The target is a DUF3052 family protein from an Acidimicrobiia bacterium.

Target sequence: MVGYSPRPVPCQEPTRNRIGSRSGWRSIGRAYRAAWAPFDGYGDSMDLTRRLGIRPGGRFAFSDPPVRFRDDLGPLPESAVELSLGDDDLSCIVLFVKTRSDLSTALGPAVRVLAADGALWIAWPKQLSGYATDVSAEVVQAAGLKHGLLDTRRLSLNDGWTATRFIVRLDDREAWSKRSFDE

Starting minibinder sequence: MSTKEELKKFLSELEYLFENEIERAKIRKVFDKYAEAFFKFVKENGLEKSPDAKIFFEIMYDVLENKDRGYGYEMIKSQLEFLISLLKSILK

All structures and binding changes here are computed from modelled interfaces, not measured.

## Variant 1: M75->E

Binder M75, in helix 4, rests against target D151, R153 and R154. Can glutamate take its place?

Prediction: The variant underperforms badly in silico, with no reliable binding mode. A charge beside D151 may cost more than the arginines repay.

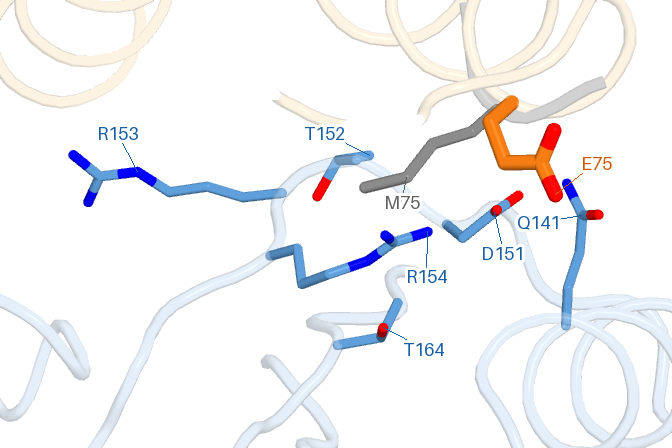
M75->E overlaid on the parent pose near target D151, R153 and R154, with the old side chain gray, the new one orange and target residues blue. The close-ups each come from a single predicted structure, whose polar contacts are dashed; some don't hold up in repeat predictions, and the text doesn't count them.

## Variant 2: I59->R

Binder I59, in helix 3, only grazes target T152 and R165. What does arginine do here?

Prediction: The swap is predicted to weaken binding sharply, leaving the placement uncertain. A long, charged side chain may not fit where compact isoleucine does.

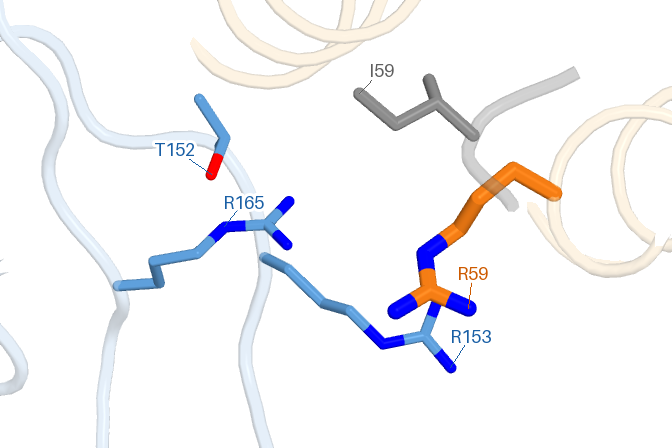
I59->R with target T152, R153 and R165.

## Variant 3: E81->F

Binder E81, in helix 4, forms a salt bridge with target R169. What if an aromatic ring replaces it?

Prediction: This variant outperforms in silico and becomes the parent sequence. F81 lies against target L150 and R169, the binder shifts, and its D32 leaves target G24. Covering nonpolar surface probably outweighs the lost charge pair.

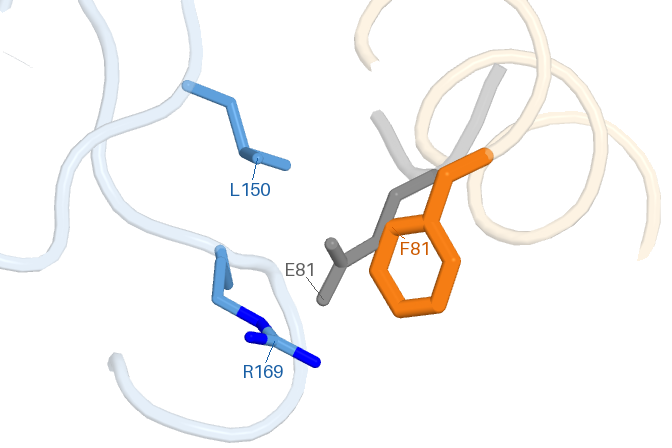
E81->F with target L150 and R169.

## Variant 4: Y71->A

Binder Y71, in a loop, leans on target R154 and hydrogen-bonds to its backbone. Is a methyl group enough?

Prediction: Against the new parent sequence, the variant underperforms heavily in silico and has no dependable pose. Alanine likely forfeits both interactions.

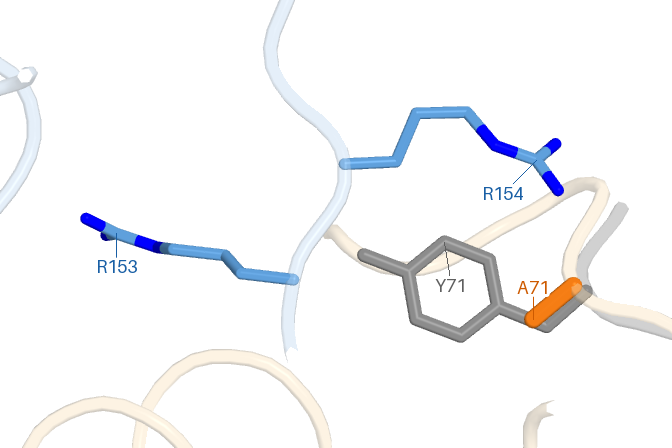
Y71->A overlaid on the parent pose, with target R153 and R154.

## Variant 5: E36->R

Binder E36, in helix 2, makes no lasting contact with the target. How does reversing its charge play out?

Prediction: Binding is predicted to weaken greatly, and no clear arrangement emerges. The contacts do not explain why.

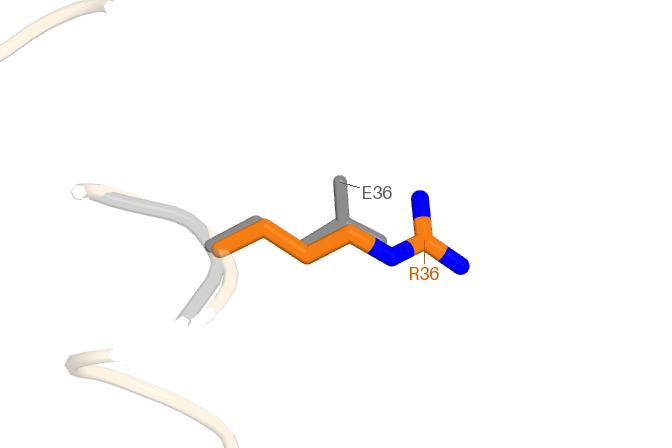
E36->R overlaid on the parent pose, with no target residue close enough to draw.

## Variant 6: D52->A

Binder D52, in helix 3, lightly brushes target L170 and R173. Does its carboxylate matter?

Prediction: The alanine variant underperforms by a wide margin in silico, without a trustworthy pose. Aspartate may offer useful attraction to R173 or stabilize the start of its own helix.

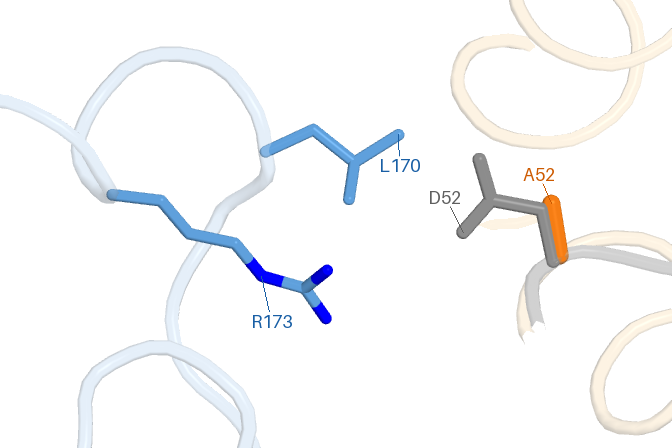
D52->A overlaid on the parent pose, with target L170 and R173.

## Variant 7: I59->E

Binder I59 sits at the edge of contact with target T152 and R165. Would an acid suit this spot?

Prediction: The swap is predicted to weaken binding substantially, although E59 forms salt bridges with target R153 and R165. The binder moves: its F57 and Y61 reach target R33, while its E58 loses the bridge to R165 and its Q79 stops nestling against T152. Since both charges fare poorly, position 59 seems to prefer a nonpolar residue.

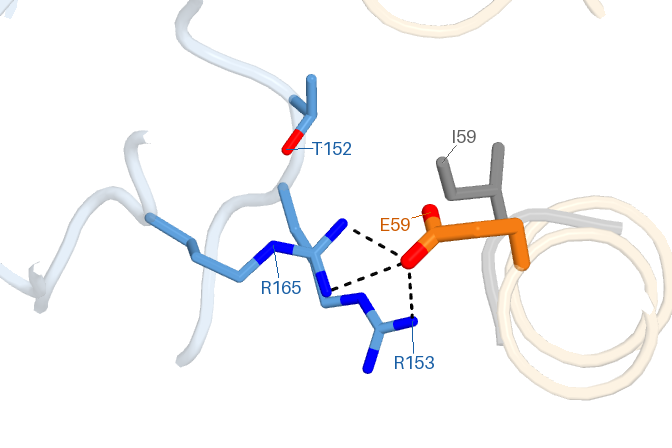
I59->E with target T152, R153 and R165.

## Variant 8: S85->D

Binder S85, in helix 4, touches target L170. How does aspartate compare?

Prediction: It underperforms severely in silico, and the complex is poorly defined. A carboxylate is probably unwelcome against leucine, with acidic target D171 nearby.

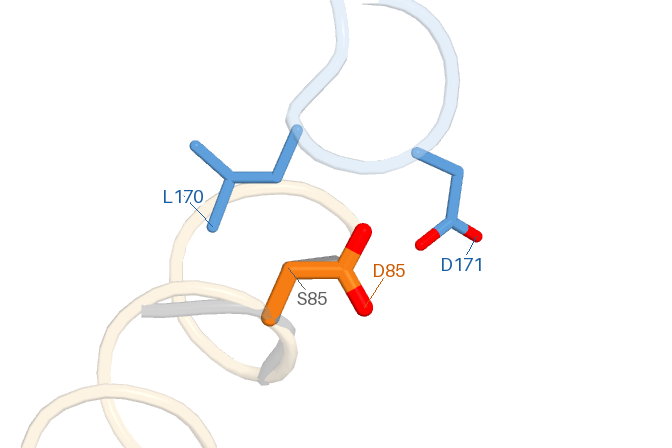
S85->D overlaid on the parent pose, with target L170 and D171.

## Variant 9: S78->D

Binder S78, in helix 4, hydrogen-bonds to target D151. What happens with aspartate instead?

Prediction: The change is predicted to weaken binding markedly, with no convincing pose. Replacing a hydrogen-bond donor with an acid likely sets up repulsion with D151.

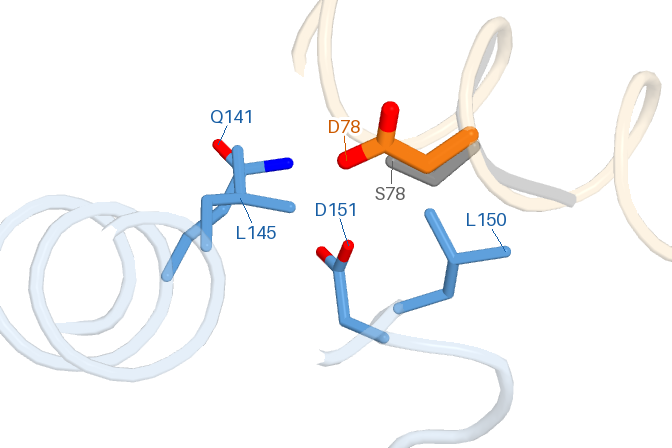
S78->D overlaid on the parent pose, with target Q141, L145, L150 and D151.

## Variant 10: D52->P

Binder D52 has only glancing contact with target L170 and R173. Does proline suit this early turn of helix 3?

Prediction: The variant strongly underperforms in silico and finds no settled position. Like alanine, proline removes the carboxylate, which may be their shared problem.

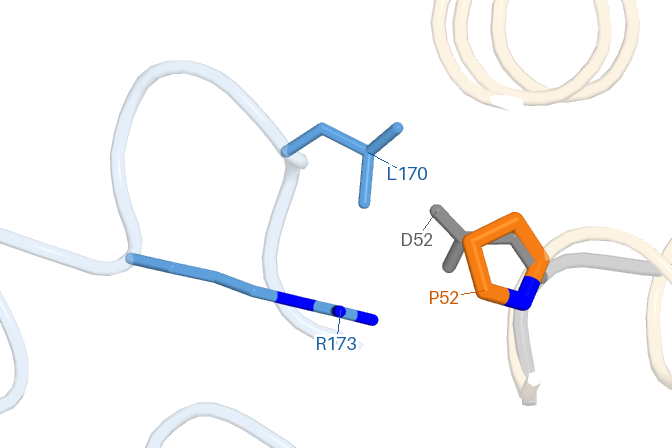
D52->P overlaid on the parent pose, with target L170 and R173.

## Variant 11: R28->V

Binder R28, in helix 2, has no consistent target partner. What does valine change?

Prediction: The swap is predicted to weaken binding considerably, and the pose becomes unreliable. No lost contact accounts for this, though valine's low helix propensity could contribute.

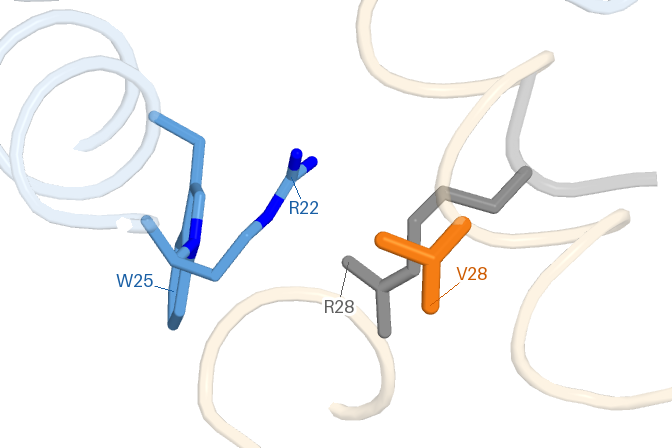
R28->V with target R22 and W25.

## Variant 12: N66->W

Binder N66 lies in a loop, without stable target contact. What comes of adding a large ring?

Prediction: Tryptophan underperforms dramatically in silico, yielding no credible placement. The contacts offer no explanation, but the loop may need asparagine's backbone flexibility.

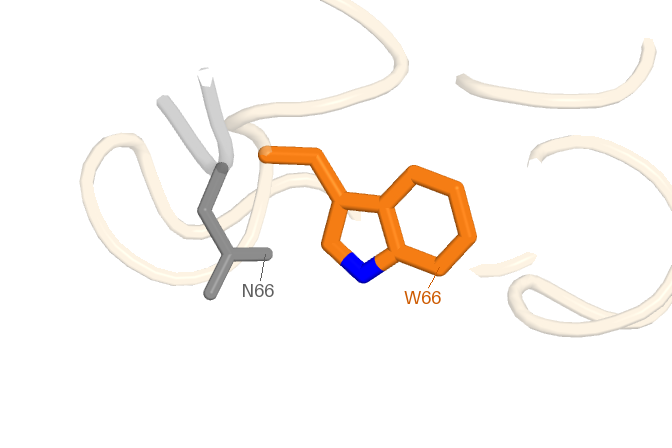
N66->W overlaid on the parent pose, with no target residue close enough to draw.

## Variant 13: M60->I

Binder M60, in helix 3, does not regularly touch the target. How does another hydrophobic residue fare?

Prediction: Isoleucine is predicted to weaken binding greatly. It makes no lasting contact either, and the binder shifts, gaining a hydrogen bond from its G70 backbone to target R154. The branched side chain may disturb the binder's internal packing.

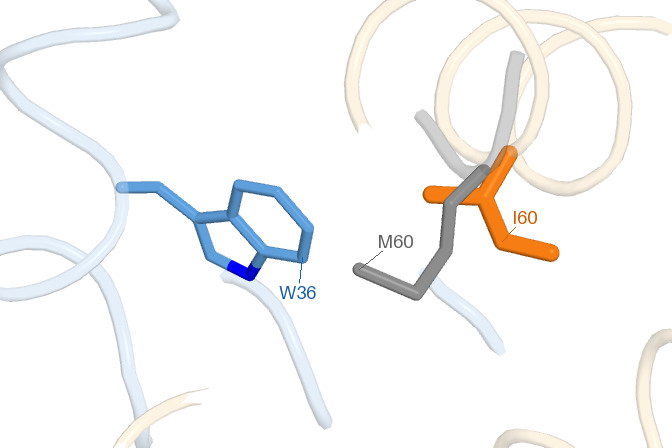
M60->I with target W36.

## Variant 14: L64->I

Binder L64, in helix 3, sits against target W25. Can its isomer do the same job?

Prediction: The variant underperforms steeply in silico, with no well-defined pose. Branching closer to the backbone may spoil the fit to W25 or strain the helix.

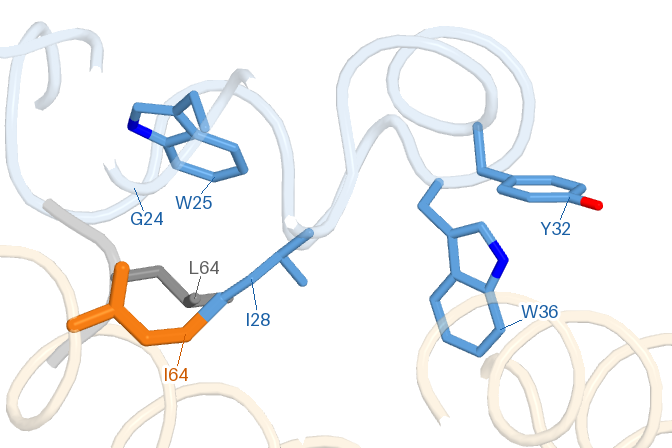
L64->I with target G24, W25, I28, Y32 and W36.

## Variant 15: Y71->F

Binder Y71 meets target R154 through close packing and a hydrogen bond to its backbone. Is the ring alone sufficient?

Prediction: Removing the hydroxyl is predicted to weaken binding drastically and leaves the pose in doubt. Together with the alanine result, this suggests that the hydrogen bond matters.

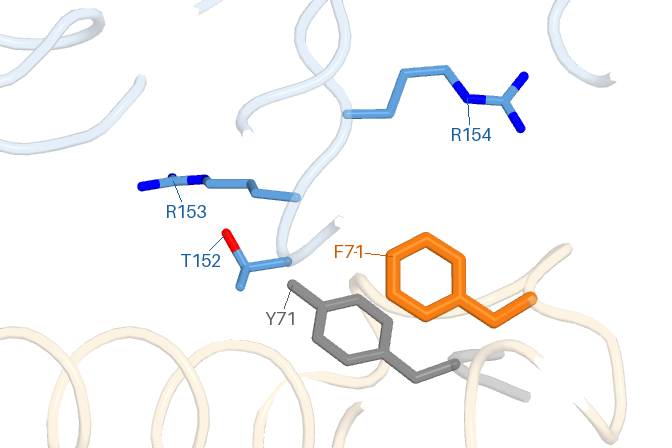
Y71->F with target T152, R153 and R154.

## Variant 16: E58->Y

Binder E58, in helix 3, lies against target Y42 and R153 and forms salt bridges with R153 and R165. Could tyrosine serve here?

Prediction: It underperforms badly in silico, and no binding mode stands out. A bulky, neutral ring probably cannot replace an acid among these arginines.

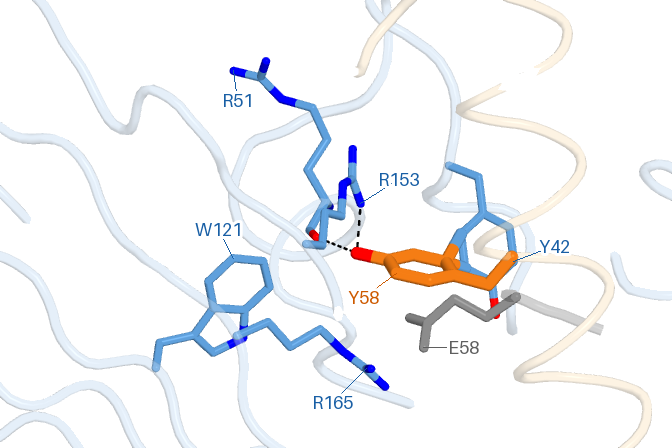
E58->Y with target Y42, R153 and R165.

## Variant 17: E36->K

Binder E36 has no persistent partner on the target. What does lysine do at this helix 2 site?

Prediction: The variant outperforms by a wide margin in silico and becomes the parent sequence. K36 rests on target I28, presumably through its hydrocarbon stem. As the binder shifts, its P51 meets target R55, its I55 meets T152, and its G70 backbone hydrogen-bonds to R154. Arginine fared poorly here, so lysine's slimmer shape may matter more than charge alone.

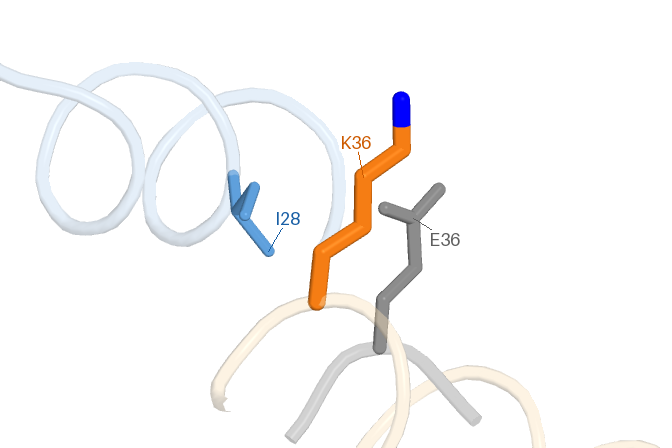
E36->K with target I28.

## Variant 18: F57->M

Binder F57, in helix 3, nestles among target W25, F39 and Y42. How does flexible methionine compare?

Prediction: The swap is predicted to weaken binding sharply relative to the new parent sequence. M57 keeps F39 and Y42 but loses W25. The binder moves, its Y61 reaching target G43 and its F82 reaching L150 and T152, while its P51, I55 and E74 part from target R55, T152 and Q141, respectively. A ring likely fills this aromatic cluster better.

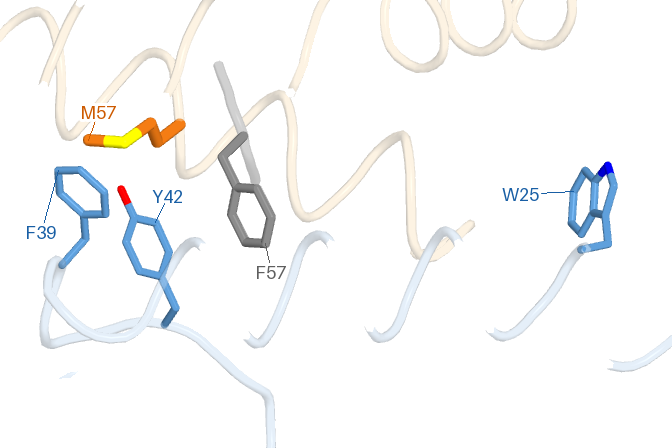
F57->M with target W25, F39 and Y42.

## What the predictions favor

The best design carries E81->F + E36->K. It far outperforms the starting sequence in silico, and its interface is modelled with confidence.

Final sequence: MSTKEELKKFLSELEYLFENEIERAKIRKVFDKYAKAFFKFVKENGLEKSPDAKIFFEIMYDVLENKDRGYGYEMIKSQLFFLISLLKSILK

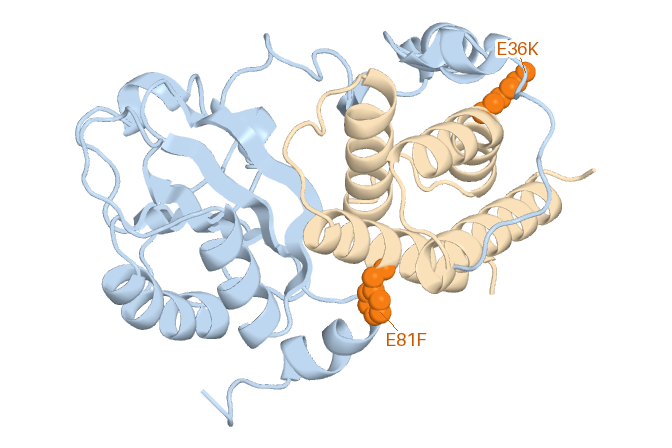
The whole final complex, with the target pale blue, the binder pale orange and side chains that differ from the start as orange spheres.

On the target's hydrophobic patch of W25, I28, Y32, W36, F39 and Y42, the predictions favor well-fitted nonpolar surface: an aromatic ring at binder position 57, leucine at 64 and lysine's stem at 36. Binder F39 and Y61 also cover this patch, though neither was varied.

Along the target strand from L150 to R154 and at nearby R165, they favor an acid at binder position 58, nonpolar residues at 59 and 75, tyrosine with its hydroxyl at 71, and a small hydrogen-bond donor at 78. Toward target L150, R169, L170 and R173, they favor phenylalanine at 81, a small neutral residue at 85 and aspartate at 52, which pairs with R173 in the final model.

Avoid acids facing target D151 or L170, and either charge at binder position 59, even when new salt bridges appear. Be wary, too, of seemingly safe swaps: conservative changes at 60, 64 and 71, and changes at 28 and 66, which lack regular target contact, are all predicted to weaken binding greatly.